Designing a nanobody against an AraC-family regulator from Shewanella

A lysine on a helix near the target's C-terminus stood out at this site, placing a positive charge beside a largely hydrophobic stretch of strands and loops. The target was an AraC-family transcriptional regulator from Shewanella, possibly just one domain of it, and the binder was a nanobody. All structures and outcomes described here were predicted by computer, and none was measured.

Target sequence: MTSDLDFHLFCPKGALSDLVQGIWSVSRPAEADELHAWLHSDAASGLLINLGAPLGYDEQEVPAGVYLLPVNKQTTRVTLPPGALAVGVRFLPGAGRAWMMERFAFEQGREAITPLTYHAELMALAASLRACRGHRQRLSLTYRWLRANQTLNQPLPRVINEVLQALDRPDADMTAFENGVMSQRQIERYFRRYLEMTPKYYQRLMRARQTLQALKLSPLAPLADIALELGFADQAHMTRELKQLIKITPKRYRQLLTQGAG

Starting nanobody: QVQLVQSGGGLVQAGGSLRLSCAASVRSNMPLDLGWYRQAPGKQRELVADITSDGSTNYADSGKGRFTISRDNAKNTVYLQMNRLKPEDTAVYYCHAESTFMFYQHAWGQGTQVTVSS

This is the structural model for those sequences.
């Protein structure tokens, strides 16, 4: 149930939008019940600044502090306890991680939440955010901090950005890039370094998202027909992929849409 | 939080037209997919029309050619123009908003009755 989430979002424009999908601020009153939310599996990473009570990230407890989140390879359950207060930056796939690796010199390839508590500028940012008196101030401060630092020189190679855009299409094929500037092996190496997954895994995530859209747009179509239309081997294959990547079955998703409950 | 407030609806004779409106109350530039669903007595809620944040539209067969979905991004409002209405279109119509940015979020409008008499 994410309809009760006190979640504020700002999606930057201009040059910063080449690095950042959004800046967010979330809170939970001290007297409220605990809230669970599902974090979208978007192949992205983020900066998390926890200013309040320990958060849940799947089964992991995340106390107050500054963290780099792992690349989001599947839907993750986030638990917001009473007294939760956090601010974050959601990067575009790849680009933000490259920027963070350069600036804060941390080890790549980690699949765990990574503390960044030894960086003075991040500690100063967290302290300033703790002094803010609302979501608007926290978003504005974080935006200004990002603007002040956006000139770091860590773009992904252009061919990788083109592959990402192509893999967002339902008929994407990696062989279309075999005759380009980079070999398939080089493309795969860059994906592992900056997205922490293979191009094929990224494509699986995008197909799972397209499957949710198809289920919404064709609510009476047989699931087997949707599976074939989207290139799954069969309905069972589609069901396994959605369960693994999105944590929901095609049938359950349709039920949520038709029953009107949030 | 996203809140959806619907207006429009009512009683109309077969062959008539109605326009439904739904205003989204949200204080962010979060992209929203918007849509209209309907539920006749004793039946499951079904999609009528959908419009994505980038403006792409989709229509269920039951209203295709008769119904038009549109949006006004400045007002965060979605519209459903329903022409050549039939008694079979009688239902409660619900607007729906969805965003998949980070968290799965969705909201339903309160519903508005559309009744088409023969």
């Amino acid at each position: 149930m994410t309809s009760d989430l006190d979640f504020h979002l700002f999606c930057p424009k201009g040059a910063l939008s080449d690095l950042v999908q959004g800046i967010w601020s979330v809170s939970r009153p001290a007297e409220a019940d605990e809230l669970h939310a599902w974090l979208h599996s978007d192949a992205a990473s983020g900066l998390l600044i926890n200013l309040g009570a320990p958060l849940g990230y799947d089964e992991q407890e995340v106390p107050a502090g500054v963290y780099l989140l792992p690349v989001n390879k599947q839907t993750t359950r986030v638990t917001l306890p009473p007294g939760a207060l956090a601010v974050g930056v959601r990067f575009l796939p790849g680009a933000g991680r490259a920027w963070m690796m350069e600036r804060f010199a941390f080890e790549q390839g980690r699949e765990a939440i990574t503390p960044l508590t030894y960086h003075a500028e991040l500690m100063a940012l967290a302290a300033s955010l703790r002094a803010c008196r609302g979501h608007r101030q926290r978003l504005s401060l974080t935006y200004r901090w990002l603007r002040a630092n956006q000139t770091l020189n860590q773009p992904l190679p252009r061919v990788i950005n083109e592959v990402l855009q192509a893999l967002d299409r339902p008929d994407a094929d990696m062989t279309a890039f075999e005759n380009g500037v980079m070999s398939q092996r080089q493309i795969e190496r860059y994906f592992r370094r900056y997205l922490e997954m293979t191009p094929k895994y990224y494509q699986r995530l995008m197909r799972a998202r397209q499957t949710l859209q198809a289920l919404k747009l064709s609510p009476l179509a047989p699931l087997a027909d949707i599976a074939l239309e989207l290139g799954f081997a069969d309905q069972a294959h589609m069901t396994r992929e959605l369960k693994q990547l999105i944590k929901i079955t095609p049938k359950r998703y349709r039920q949520l849409l038709t029953q009107g409950a949030g | 939080q996203v809140q959806l407030v619907q207006s429009g609806g009512g009683l109309v004779q077969a062959g008539g037209s109605l326009r439904l409106s739904c205003a989204a109350s949200v204080r962010s530039n979060m992209p929203l997919d918007l849509g209209w669903y309907r539920q006749a007595p004793g039946k499951q809620r079904e999609l009528v029309a959908d419009i994505t944040s980038d403006g792409s539209t989709n229509y269920a067969d039951s209203g295709k050619g008769r119904f038009t979905i549109s949006r006004d991004n400045a007002k965060n409002t979605v519209y459903l123009q329903m022409n050549r209405l039939k008694p079979e279109d009688t239902a409660v119509y619900y607007c729906h908003a969805e965003s998949t940015f980070m968290f799965y979020q969705h909201a339903w409008g309160q519903g508005t009755q559309v009744t088409v008499s023969s």

Residues are numbered sequentially along each chain, without an antibody numbering scheme. That lysine, the target's Lys216, began in salt bridges with the binder's Asp33, Asp50 and Glu98. The binder's CDR3 loop lay against the target's strands, while its framework touched the helical residues Leu217, Leu257 and Thr258. Each variant was made from, and compared with, the best design so far, called the current lead. All replacements were in the binder.

Variant 1. F101P, in CDR3, was predicted to bind far more weakly. Phe101 had rested against the target's Leu9 and Gln21, but with proline the binder found no reliable placement. Proline removes the aromatic ring and restricts the backbone, and either could have unsettled the loop.

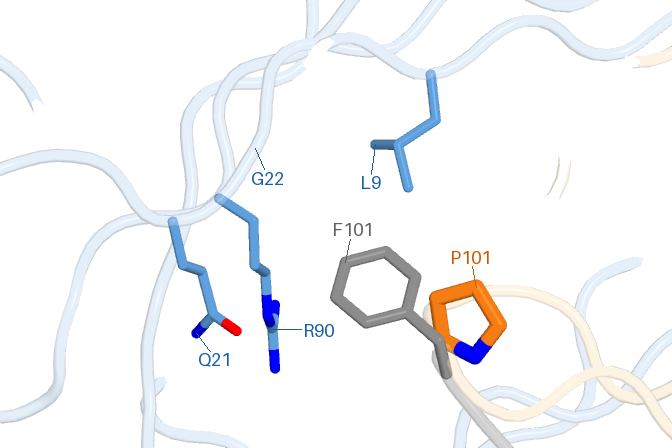
F101P near the target's Leu9, Gln21 and Arg90, with the old side chain in gray, the new one in orange and target residues in blue. Only one of the repeated predictions is pictured each time, with dashes for its possible hydrogen bonds; some don't hold up in repeat predictions, and the text doesn't count them.

Variant 2. With F101Y, predicted binding was stronger, and this became the current lead. Tyrosine kept the contact with the target's Leu9 and touched Phe7 in place of Gln21. In CDR1, the binder's Asn29 gained a backbone hydrogen bond to the target's Phe7 and leaned on His8, while Asp50 lost its salt bridge to Lys216. Keeping the ring while drawing CDR1 toward the strand may have outweighed that loss.

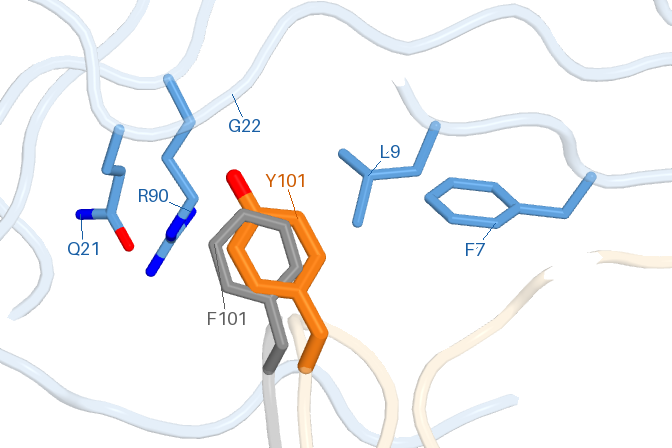
F101Y beside the target's Phe7, Leu9 and Gln21.

Variant 3. M102G came out behind in the prediction. This CDR3 methionine had nestled among the target's Phe7, Trp24, Leu39 and Arg90, with its backbone hydrogen-bonded to His40. Glycine only grazed that region, and a new contact between the binder's Phe103 and the target's Leu80 did not compensate. Losing the long nonpolar side chain probably left a hollow unfilled and loosened the loop.

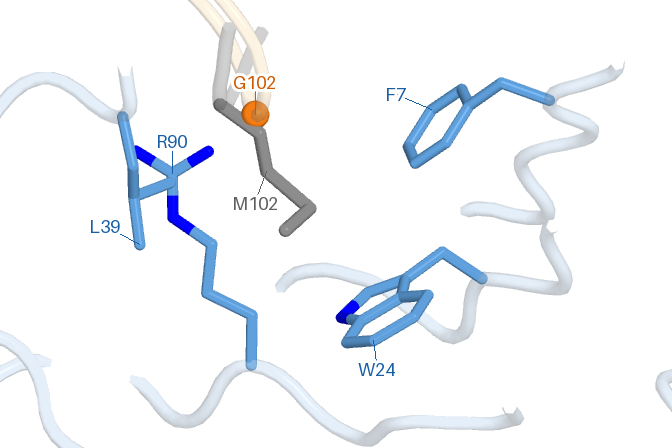
M102G among the target's Phe7, Trp24, Leu39 and Arg90.

Variant 4. N58Q+Y104I was predicted to bind more weakly. In CDR2, Gln58 touched the target's Leu217 just as asparagine had. In CDR3, Ile104 kept the backbone hydrogen bond to the target's Trp38 and the packing on Trp38 and His40, but lacked tyrosine's reach to Tyr253. The binder's Asp50 regained its salt bridge. The missing ring was a plausible cause, although neither replacement was tested alone.

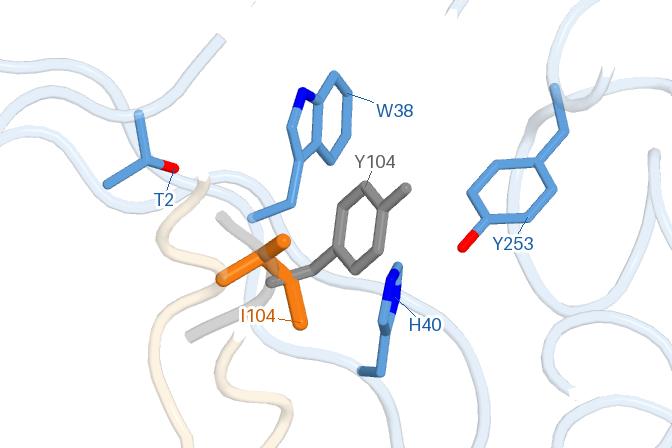
Y104I with the target's Trp38, His40 and Tyr253.

Variant 5. D50E, in CDR2, left predicted binding essentially unchanged. Asp50 in the current lead only brushed the target's Lys216 and Leu217, whereas the longer glutamate formed a salt bridge with Lys216 and a hydrogen bond to Gln213. Exposed polar pairs must compete with water, which may explain why they brought no clear gain. Aspartate was retained.

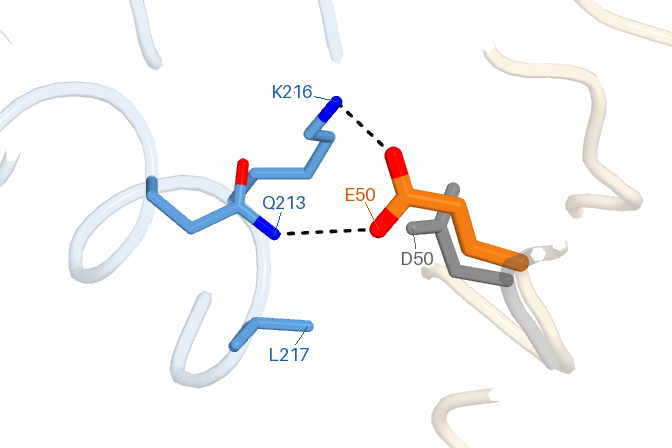
D50E near the target's Gln213, Lys216 and Leu217.

Variant 6. Predicted binding was much weaker for S28K+E98D. Ser28 in CDR1 had hydrogen-bonded to the backbone of the target's Phe7, and Glu98 in CDR3 had linked the target's Lys216 and Tyr253. The variant had no dependable bound arrangement. Lysine might have crowded the strand, or the shorter aspartate might have fallen short of its partners; the two effects could not be separated.

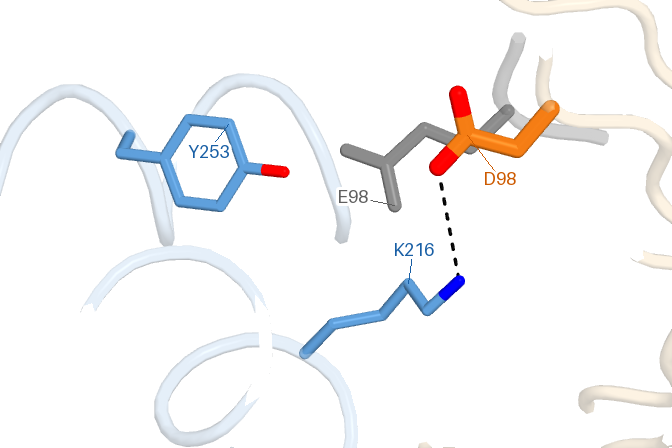
E98D with the target's Lys216 and Tyr253.

Variant 7. N58T came out ahead in the prediction and became the current lead, carrying Tyr101 with it. Like asparagine, Thr58 lay against the target's Leu217, and the binder's Asp50 recovered its salt bridge to Lys216. Threonine's methyl group may have suited the leucine better than an amide did. The salt bridge was an incomplete explanation, since it had also appeared in variants 4 and 5 without benefit.

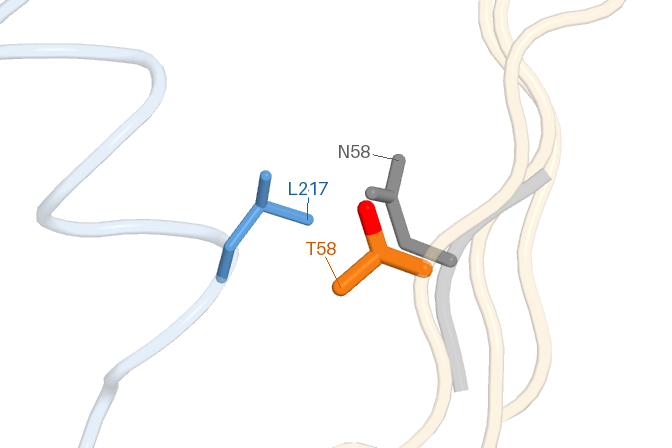
N58T next to the target's Leu217.

Variant 8. D33K+Y101H fell far behind in the prediction. Asp33 in CDR1 had paired with the target's Lys216, and Tyr101 had by now settled against the target's Leu9 and Arg90. After the changes, no convincing complex emerged. Lysine facing lysine would be expected to repel, and histidine offers a smaller, more polar ring, but their separate shares were unknown.

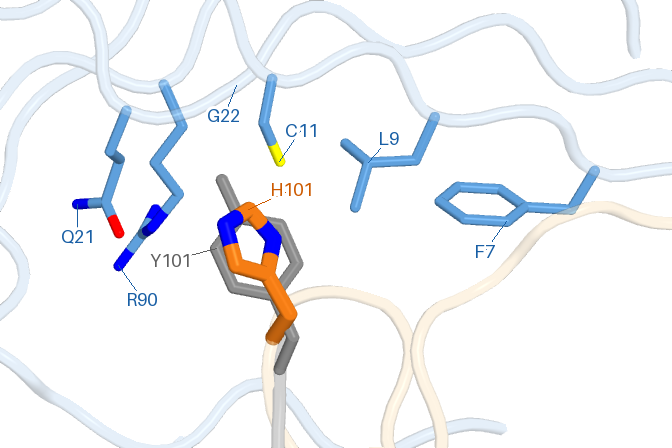
Y101H near the target's Phe7, Leu9 and Arg90.

Variant 9. N29I, in CDR1, was predicted to bind much more weakly. Asn29 had hydrogen-bonded to the target's backbone at Phe7 and Leu9 and packed against His8 and Leu9. With isoleucine, the binder's position became uncertain. A branched nonpolar side chain cannot replace an amide's hydrogen bonds, and it may have fitted poorly while this loop ran so close to the strand.

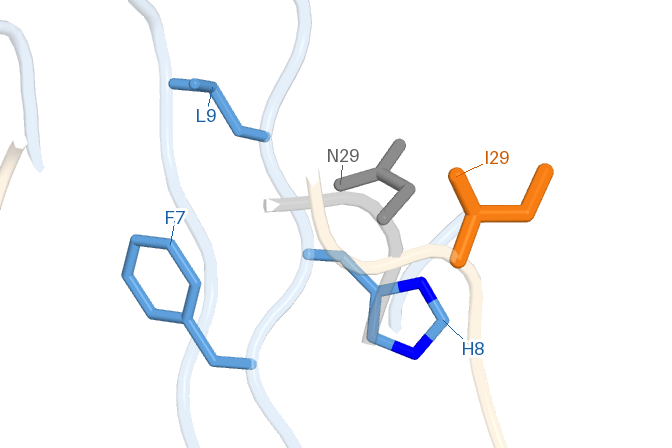
N29I beside the target's Phe7, His8 and Leu9.

Variant 10. Y104F made little difference to predicted binding and was not carried forward. Phenylalanine preserved the backbone hydrogen bond to the target's Trp38 and the packing on Trp38 and Tyr253, though not on His40. Elsewhere, the binder's Arg27 gained a salt bridge to the target's Asp4. Tyrosine's hydroxyl therefore seemed dispensable when the ring remained.

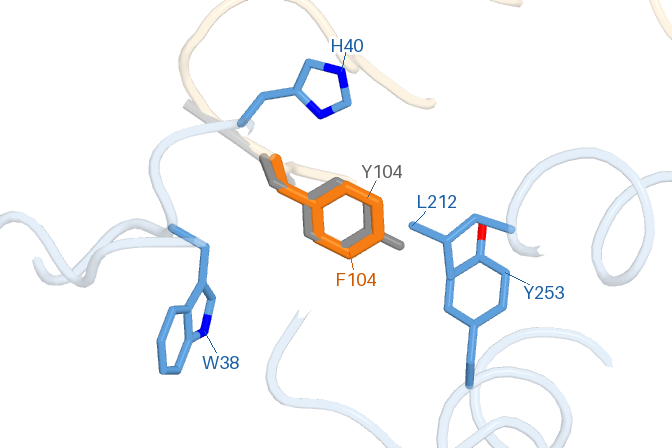
Y104F with the target's Trp38, His40 and Tyr253.

Variant 11. For Y101N, predicted binding was far weaker. Tyrosine had covered the target's Leu9 and Arg90, while asparagine made no lasting contact with the target. The small polar side chain probably could not substitute for a broad ring on this surface.

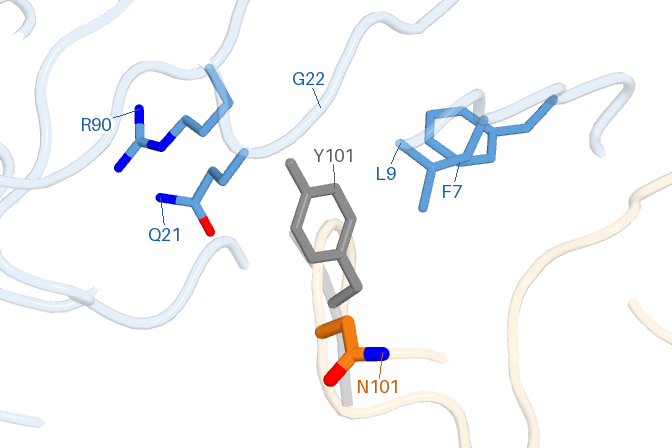
Y101N near the target's Leu9, Gln21 and Arg90.

Variant 12. T52S+Y101F was predicted to bind more tightly and became the current lead, with Thr58 retained. In CDR2, Thr52 had only skimmed the target's Gln213, and serine had no persistent contact. The restored Phe101 packed on the target's Leu9, Cys11 and Gln21. The binder's Ser28 and Asn29 gave up hydrogen bonds to the target's backbone at Leu5 and Phe7, but its framework engaged further: Tyr37 met Leu257, Gln44 met Thr258, and Arg45 formed a backbone hydrogen bond with Thr258. This shift toward the helix may have supplied the gain, though neither replacement could be credited alone. Since tyrosine had beaten phenylalanine in variant 2, the preferred ring might depend on the surrounding sequence.

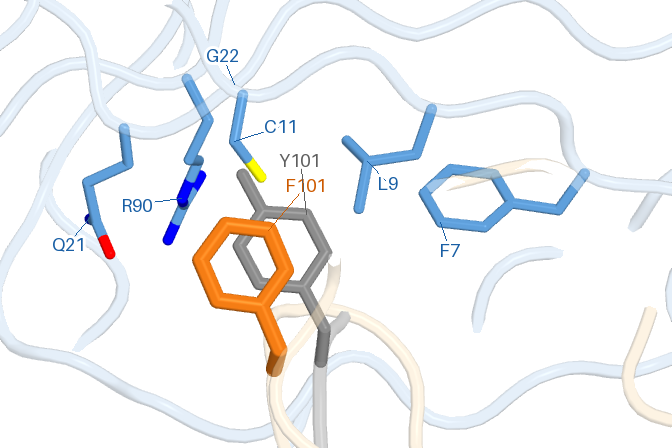
Y101F beside the target's Leu9, Cys11, Gln21 and Arg90.

Variant 13. E98N weakened predicted binding. Glutamate had made a salt bridge to the target's Lys216 and a hydrogen bond to Tyr253; asparagine managed only a hydrogen bond to Lys216. The framework contacts gained in variant 12 also disappeared. Glutamate's charge and length apparently helped hold the binder against the helices.

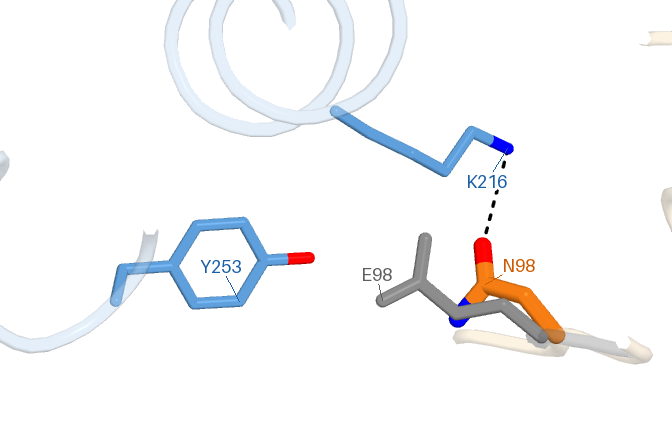
E98N with the target's Lys216 and Tyr253.

Variant 14. N29V came out about level in the prediction, so asparagine stayed. Asn29 had by then moved to the target's Cys11, packing on it and hydrogen-bonding to its backbone, while valine merely grazed Leu9. The binder's Met30 gained contact with the target's Phe7, and Phe101 lost contact with Cys11. The contrast with N29I could reflect valine's smaller size, or a CDR1 that no longer relied on pairing with Phe7.

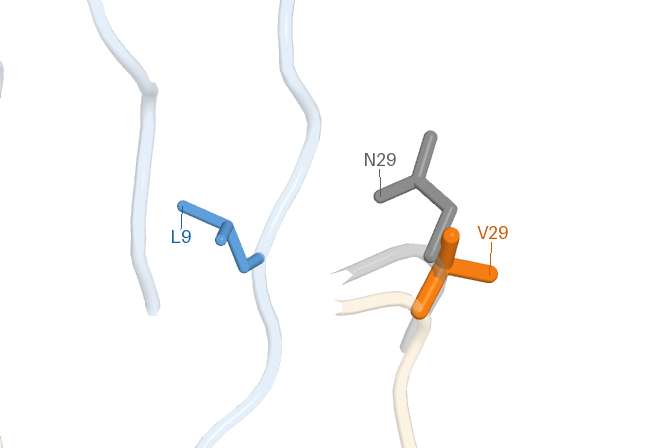
N29V near the target's Leu9, with the old binder laid onto the new pose.

Variant 15. F103R+Y104L, both in CDR3, was predicted to bind far more weakly. Phe103 had sat among the target's Leu5, Phe7, Ala37, Trp38, Leu39 and Val78. Tyr104 had touched the target's Met1 and His40 and held the backbone hydrogen bond to Trp38. The variant could not be placed with any certainty. Burying arginine's charge in so oily a pocket would be costly, although losing the neighbouring ring may also have contributed.

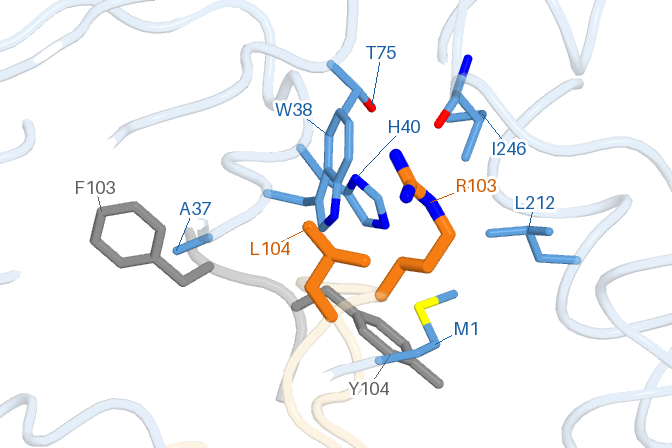
F103R+Y104L near the target's Ala37, Trp38 and His40, with the variant laid onto the earlier design's pose.

Variant 16. T100D+F101R, also in CDR3, finished well behind in the prediction, by a large margin. Thr100 had rested on the target's His40, whereas aspartate formed a salt bridge with Arg209. Arg101 scarcely reached the target's Leu9, Cys11 and Gln21, which phenylalanine had covered. The binder's Met102 exchanged Leu39 for Leu9, and its Tyr37 and Arg45 lost their contacts with Leu257 and Gly260, respectively. The new ion pair seemingly could not offset the disrupted packing, though neither replacement was isolated.

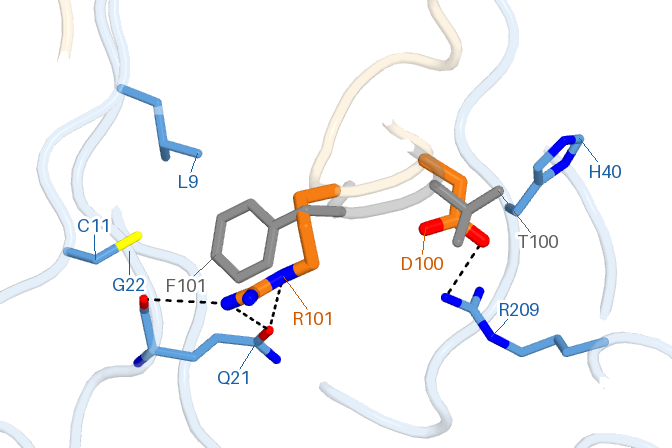
T100D+F101R with the target's Leu9, Cys11, Gln21, His40 and Arg209.

The best design overall was variant 12. It differed from the start only by T52S+N58T, because position 101 had returned to phenylalanine. Even so, it was predicted to bind far more tightly than the starting nanobody, with a confidently modelled interface.

Final nanobody: QVQLVQSGGGLVQAGGSLRLSCAASVRSNMPLDLGWYRQAPGKQRELVADISSDGSTTYADSGKGRFTISRDNAKNTVYLQMNRLKPEDTAVYYCHAESTFMFYQHAWGQGTQVTVSS

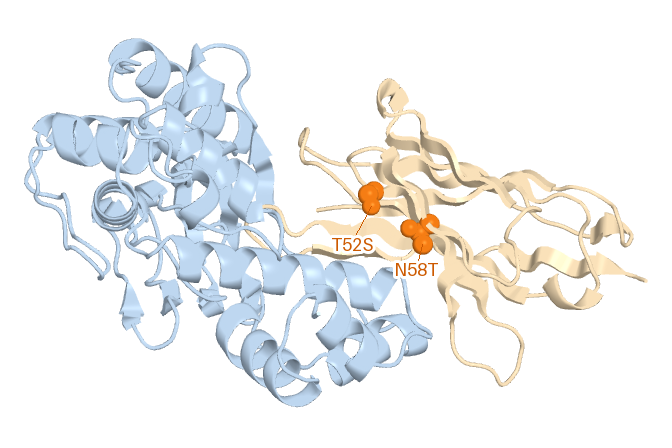
The whole final complex, with the target in pale blue, the binder in pale orange and the side chains that differ from the start as orange spheres.

For this target, the predictions favored a hydrophobic CDR3 laid across the strands. That meant phenylalanine or tyrosine at binder position 101 over the target's Leu9, and a long nonpolar side chain at 102 beside Trp24 and Leu39. The design also kept Phe103 in the pocket around Phe7 and Val78, and either aromatic ring served at 104, whose backbone paired with Trp38.

On the helical side, the predictions favored acidic partners for the target's Lys216, with the clearest evidence for Glu98, accompanied by Asp33 and either acid at 50. They preferred threonine at binder position 58 against the target's Leu217, and the best design held its framework close to Leu257 and Thr258. They disfavored proline or asparagine at 101, glycine at 102, a neutral amide at 98 and, while CDR1 hugged the strand, isoleucine at 29. Positive charge at 33, 101 or 103 also looked best avoided, though each was seen only alongside another replacement.